Nanobody mutants against a YpeB-like protein

The target is the peptidase YpeB-like protein from Arenicella, possibly a single domain of it.

Target sequence: MKHLNTLAAASSLLVATLAPIHSAQAAEVSSAGQAISICKEKAQIAHPDYKMSKSTKIREKRGVYNITLKVITEAENIKAYCKVTKDGEVSYAKA

Starting nanobody, numbered sequentially: DVQLVESGGGLVQPGGSLRLSCAASESISSINLLAWYRQGPGEQRELVAVIGRGLAIEYADSVKGRFTISRDNAKNMVYLLMSNLRPEDTAVYYCNRFRKDPWGQGTQVTVSS

Backbone model:
Amino acid sequence: MKHLNTLAAASSLLVATLAPIHSAQAAEVSSAGQAISICKEKAQIAHPDYKMSKSTKIREKRGVYNITLKVITEAENIKAYCKVTKDGEVSYAKA
Amino acid sequence: DVQLVESGGGLVQPGGSLRLSCAASESISSINLLAWYRQGPGEQRELVAVIGRGLAIEYADSVKGRFTISRDNAKNMVYLLMSNLRPEDTAVYYCNRFRKDPWGQGTQVTVSS
Repeated sequence: MKHLNTLAAASSLLVATLAPIHSAQAAEVSSAGQAISICKEKAQIAHPDYKMSKSTKIREKRGVYNITLKVITEAENIKAYCKVTKDGEVSYAKA
Repeated sequence: DVQLVESGGGLVQPGGSLRLSCAASESISSINLLAWYRQGPGEQRELVAVIGRGLAIEYADSVKGRFTISRDNAKNMVYLLMSNLRPEDTAVYYCNRFRKDPWGQGTQVTVSS
């Protein structure tokens, strides 16, 4: 039968056609709280010895959230800057 | 206490695509960071992608632009869409909470010409 052998064995001849309209992960960011949450997640991912973080400054200007974090790690306290657009684009960097 | 079960692996030709699924035994809506890892033959397990409840996403450099992680909290699923697969993507793929134990059985992906 068509679905038993052809797709599994042939490695999906049609897979190369794939729709490039796959999941865009850019979600609209509608609040400062959501932007802070994203920034804290970025900090946790970026620092293996991460313990916690706090936003110490937030400014919204023209659809961009500019957030300063104090990141507490096992080794040190780190100041970080995080920018989050309303389109969900994020940049994260240590100061 | 949540169990995460991987599926969707298989044999695929170079340049092909595959979608991995990760089914959770309980709600993932309260789980912050969920991740896909992989371990190739004779290699250490490495991070592939991470997704947060707030939707922060990170990818390993080796997969950026080719792989897409997503989560569906309503269905308790995490996905990894893999495109333009290469032989070096051959590995057992694992879904887990970010930096947590224990590990499931994983799902084998083999990319072979």

Every structure and binding effect described here is a computational prediction, not a measurement.

The binder's Arg99, in CDR3, hydrogen-bonds to the backbone of the target's Gln44, Ile45 and His47 and rests against Pro48. What does R99V do?

Prediction: The mutant ranks far worse than the starting design, which remains the template, the best design so far. No reliable binding pose emerges. Valine is short and has no side-chain donors, so it probably cannot replace arginine's hold on the end of this target helix.

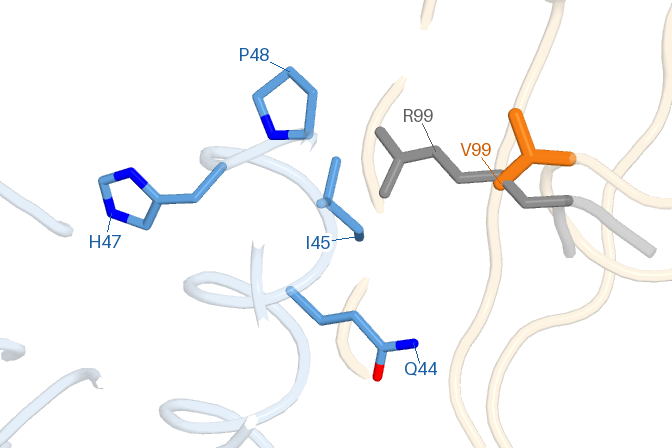
R99V beside target Gln44, Ile45, His47 and Pro48, with the old side chain gray, the new one orange and target residues blue. Dashes in these pictures mark polar contacts in a single prediction; the description keeps to bonds found in a majority of the models.

Gly54, in the binder's CDR2, makes a backbone hydrogen bond to target Glu41. How does G54A compare?

Prediction: G54A is predicted to strengthen binding and becomes the template. The pose shifts, the bond persists, and the new methyl group meets target Ser37 and Ile38, probably filling space that glycine leaves empty.

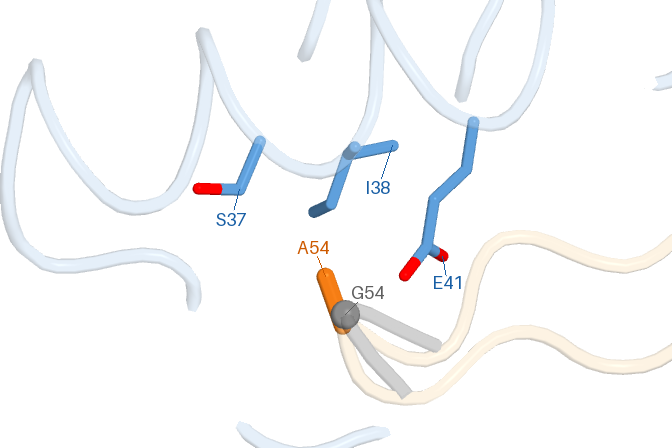
G54A with target Ser37, Ile38 and Glu41, the old binder overlaid on the new pose.

The neighboring binder residues Arg53 and Leu55 also form backbone hydrogen bonds with target Glu41. What follows from R53L+L55G?

Prediction: This mutant ranks better, and both replacements join the template. The pose moves, but both bonds remain. Glycine may let the loop settle more comfortably, though the contacts do not explain the gain or show which replacement is responsible.

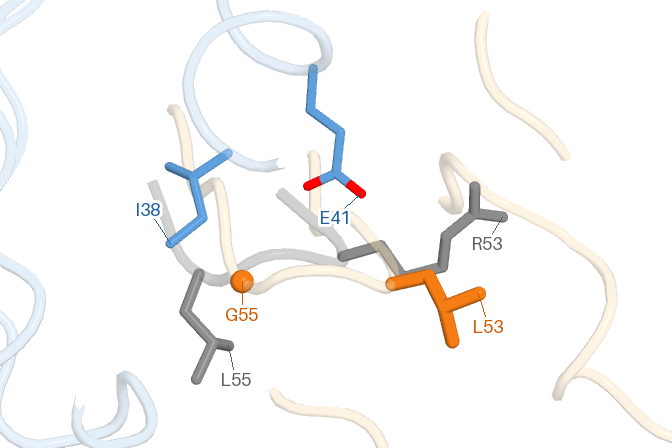
R53L+L55G near target Ile38 and Glu41.

In CDR2, the binder's Glu58 forms a salt bridge with target Lys42 and lies against Ile45, while its Arg99 holds the helix end. How does E58L+R99V fare?

Prediction: Predicted binding is greatly reduced, so the template stays. In a shifted pose, Leu58 still meets Ile45 but cannot form the salt bridge, and Val99 has no lasting contact. R99V was damaging alone and could account for the loss.

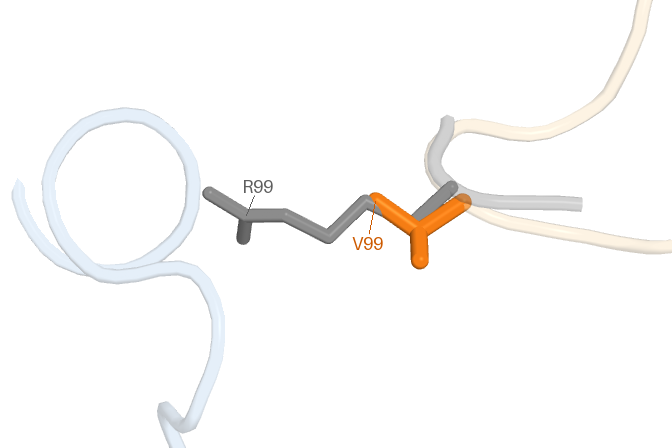
Position 99 in E58L+R99V, the old binder overlaid on the new pose, with no target residue close enough to draw.

The binder's Leu33, in CDR1, nestles against target Glu41, Gln44 and Ile45. Its Ala56, in CDR2, touches Glu41 and Lys42 and makes a backbone hydrogen bond to Glu41. What is the effect of L33G+A56V?

Prediction: The pair is predicted to be strongly deleterious and is dropped. Gly33 loses steady contact, while Val56 keeps the old contacts and adds target Ile38 and Ile45. As the pose shifts, binder Ala54 gains contact with Glu41, but binder Gly55 and Ile57 lose their backbone bonds to Glu41 and Lys42. A cavity at 33, crowding at 56 or both could be responsible.

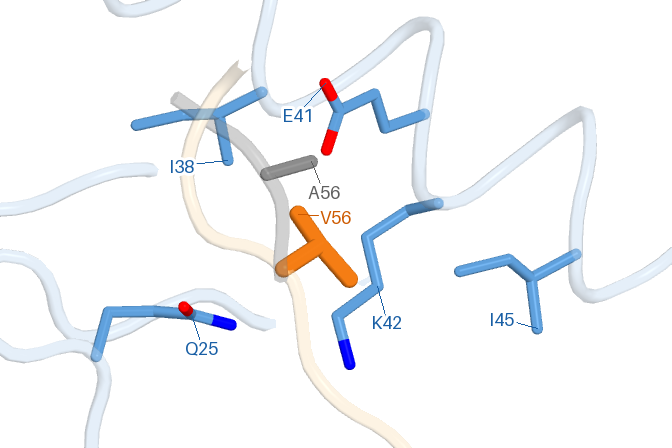
A56V with target Gln25, Ile38, Glu41, Lys42 and Ile45.

Lys100 and Asp101, in the binder's CDR3, make no consistent contact with the target. What happens with K100R+D101G?

Prediction: Predicted binding is essentially unchanged, and the template is kept. The new residues also stay clear of the target, which probably explains why the altered charge matters little.

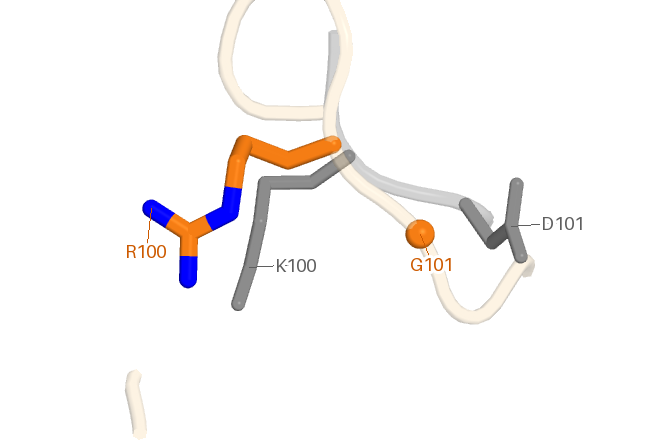
K100R+D101G, with no target residue close enough to draw.

The binder's Val50, in CDR2, and Phe98, in CDR3, both press on target Ile45. Where does V50H+F98Y rank?

Prediction: It ranks far worse and is discarded. No dependable pose is found. Both replacements bring polar groups toward a hydrophobic side chain, a likely mismatch, but their effects cannot be separated.

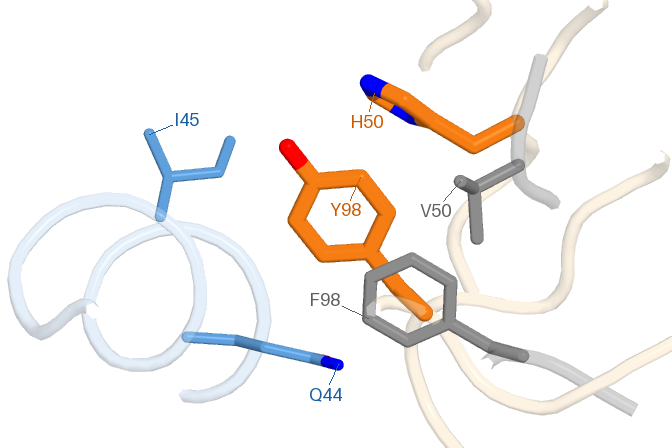
V50H+F98Y beside target Gln44 and Ile45.

Binder Gly55 bonds through its backbone to target Glu41, and binder Arg99 bonds to the helix end. What does G55S+R99Y do?

Prediction: The mutant is predicted to weaken binding sharply and is not kept. Ser55 retains the bond in a shifted pose, but Tyr99 finds no stable contact. A ring with one hydroxyl seems a poor substitute for arginine's flexible, charged arm, although Ser55 may contribute.

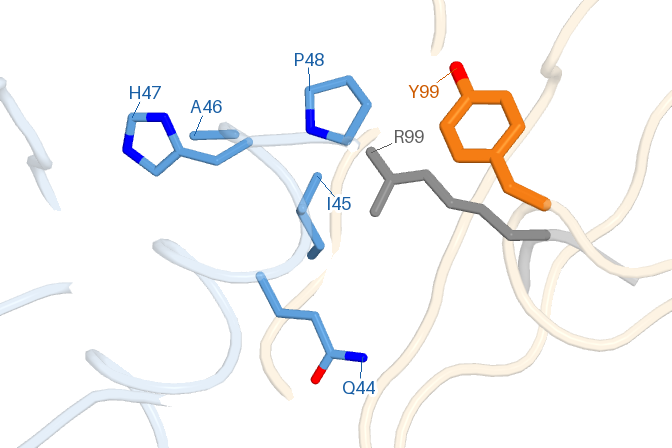
R99Y with the target stretch from Gln44 to Pro48.

R99S puts a small polar residue where the binder's arginine reaches the target backbone at Gln44, Ile45 and His47. How does it compare?

Prediction: Predicted binding is reduced, and the template retains arginine. The pose shifts and Ser99 makes no steady contact. Serine can donate a hydrogen bond but is presumably too short to do so here.

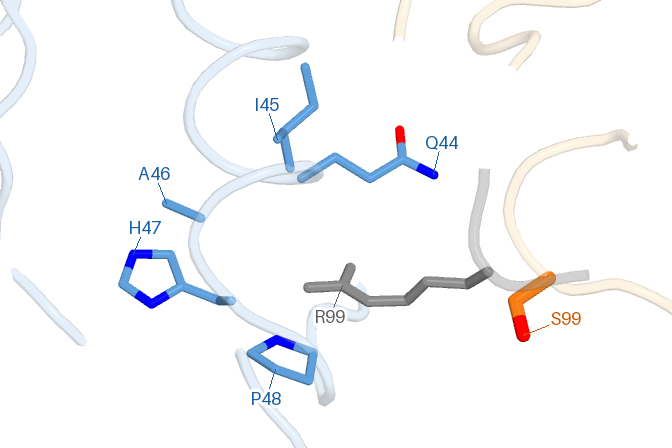
R99S with the target stretch from Gln44 to Pro48.

Binder Leu33 covers target Glu41, Gln44 and Ile45, while binder Arg99 bonds to the helix end and touches Pro48. What comes of L33V+R99L?

Prediction: This combination ranks far worse, leaving the template in place. In the altered pose, Val33 reaches only Ile45, Leu99 just grazes Pro48, and the binder's framework Ser70 meets target Gln25. Both lost packing and lost hydrogen bonds may contribute.

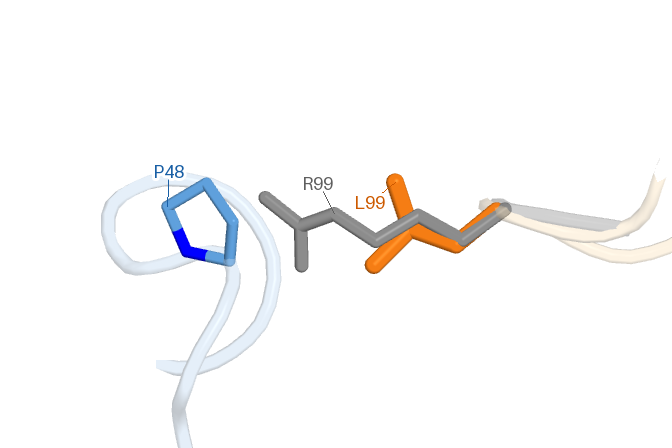
R99L near target Pro48, the old binder overlaid on the new pose.

The binder's Ala54 sits against target Ser37 and Ile38, with a backbone bond to Glu41. What is expected of A54E?

Prediction: A54E is predicted to be deleterious, so alanine stays. Glu54 keeps those contacts and also lies against Glu41. Bringing two negative side chains together probably costs more than the extra packing returns.

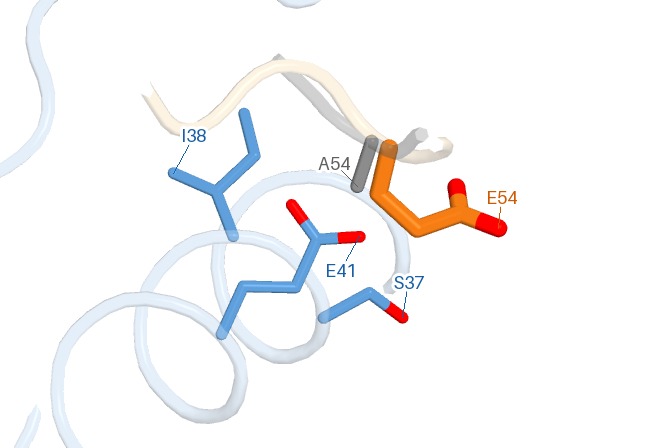
A54E with target Ser37, Ile38 and Glu41.

Ile57, in the binder's CDR2, has a backbone hydrogen bond to target Lys42, and binder Arg99 grips the helix end. How does I57D+R99W perform?

Prediction: Predicted binding is much reduced, and neither replacement is adopted. Asp57 preserves its bond as the pose moves, whereas Trp99 makes no lasting contact. Losing arginine is the likelier cause, though Asp57 is not tested alone.

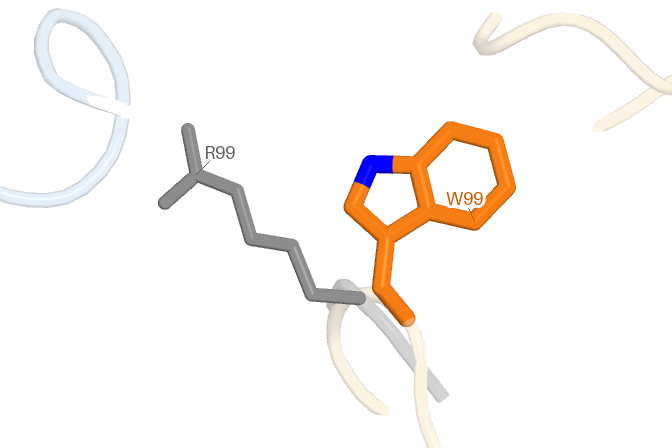
R99W, the old binder overlaid on the new pose, with no target residue close enough to draw.

Binder Leu53 engages target Glu41 through a backbone hydrogen bond. What does L53M do?

Prediction: The replacement is predicted to be neutral, and leucine is retained. Met53 makes the same bond, suggesting that the main chain does the work here.

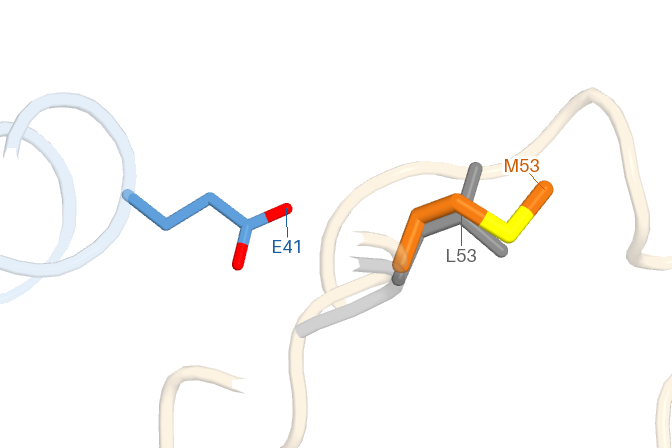
L53M beside target Glu41.

Binder Leu33 rests on target Glu41, Gln44 and Ile45, and binder Ala54 touches Ser37 and Ile38 while bonding to Glu41. Where does L33Q+A54H rank?

Prediction: It ranks far worse than the template and is set aside. The pose shifts, and Gln33 hydrogen-bonds to Gln44 and still touches Ile45 but leaves Glu41. His54 keeps the backbone bond and its contact with Ser37, but trades Ile38 for Glu41. The new polar bond apparently cannot offset the disturbed hydrophobic packing, and either replacement could be at fault.

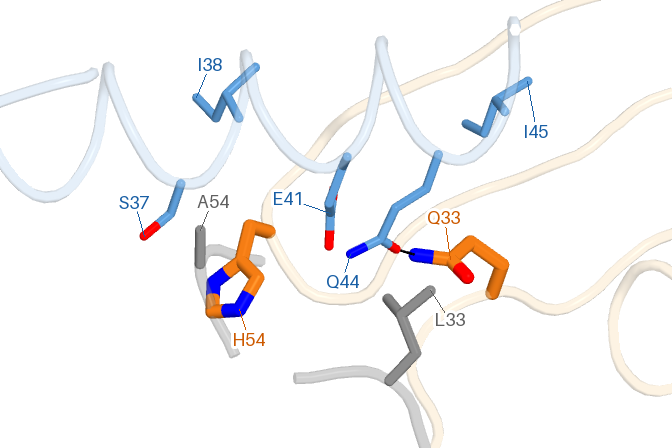
L33Q+A54H with target Ser37, Ile38, Glu41, Gln44 and Ile45.

The binder's Glu58 pairs with target Lys42 and leans on Ile45. What is the effect of E58M?

Prediction: Predicted binding is about unchanged, and the template keeps glutamate. Met58 loses the salt bridge but still touches Ile45. Either the charge pair adds little or methionine's packing compensates.

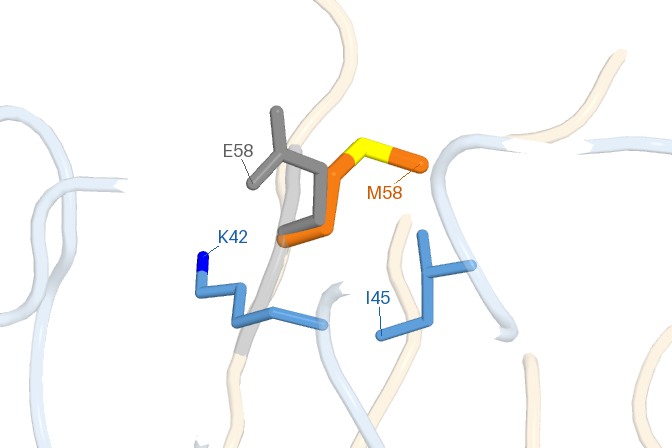
E58M with target Lys42 and Ile45.

Binder Ile57 makes a backbone bond to target Lys42, and binder Phe98 contacts Ile45. What follows from I57L+F98L?

Prediction: Predicted binding is improved, and this mutant becomes the template. Leu57 keeps the bond and Leu98 still meets Ile45. Leucine may fit there more snugly than a ring, but the unchanged contacts neither explain the gain nor assign it to one replacement.

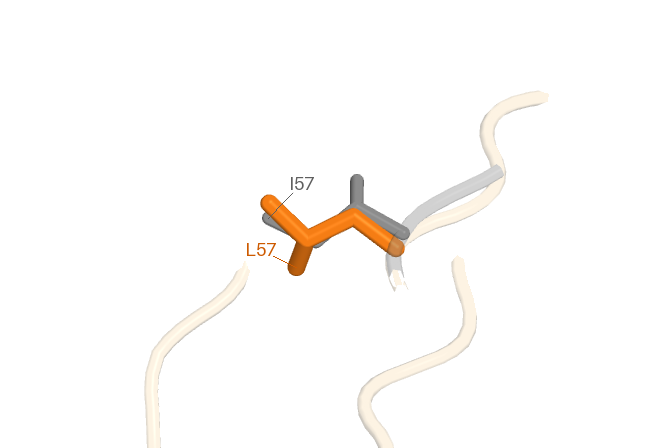
Position 57 in I57L+F98L, with no target residue close enough to draw.

The best design overall carries R53L+G54A+L55G+I57L+F98L. It ranks far better than the start, and its interface is predicted with confidence.

Final nanobody: DVQLVESGGGLVQPGGSLRLSCAASESISSINLLAWYRQGPGEQRELVAVIGLAGALEYADSVKGRFTISRDNAKNMVYLLMSNLRPEDTAVYYCNRLRKDPWGQGTQVTVSS

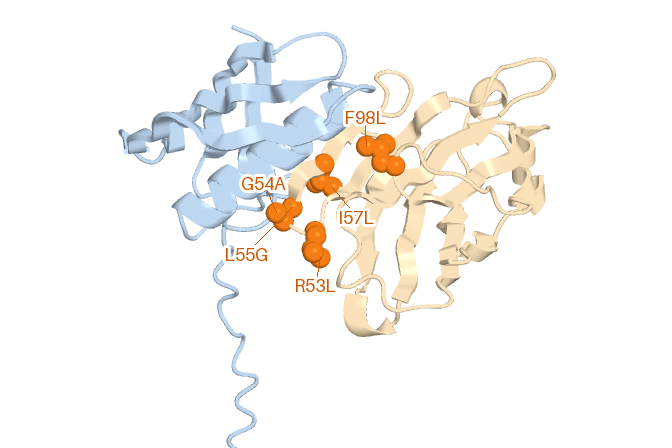
The whole final complex, target pale blue and binder pale orange, with side chains that differ from the start as orange spheres.

The predictions favor a binder that follows the target helix around Ser37 to Ile45 and holds the turn leading to Pro48. Arginine is the clear preference at binder position 99, where in the final design it bonds to the backbone of target Gln44 and Ile45 and touches Pro48. Every mutant lacking it ranks worse. Target Ile45 appears to want hydrophobic neighbors, supplied by binder Leu33, Val50 and Leu98, and mutants that shrink position 33 or add polarity to this cluster rank far worse, though always with two replacements at once.

In CDR2, the predictions favor preserving backbone bonds from binder positions 53 to 56 to target Glu41, and from position 57 to Lys42. Alanine suits position 54 better than glycine or glutamate, and the best design keeps small residues at 55 and 56. There is more freedom at 53 and 58, which accept methionine, and at 100 and 101, which lie off the interface. The main things to avoid are losing Arg99, disturbing the hydrophobic cover over target Ile45, and placing a negative charge at 54 beside target Glu41.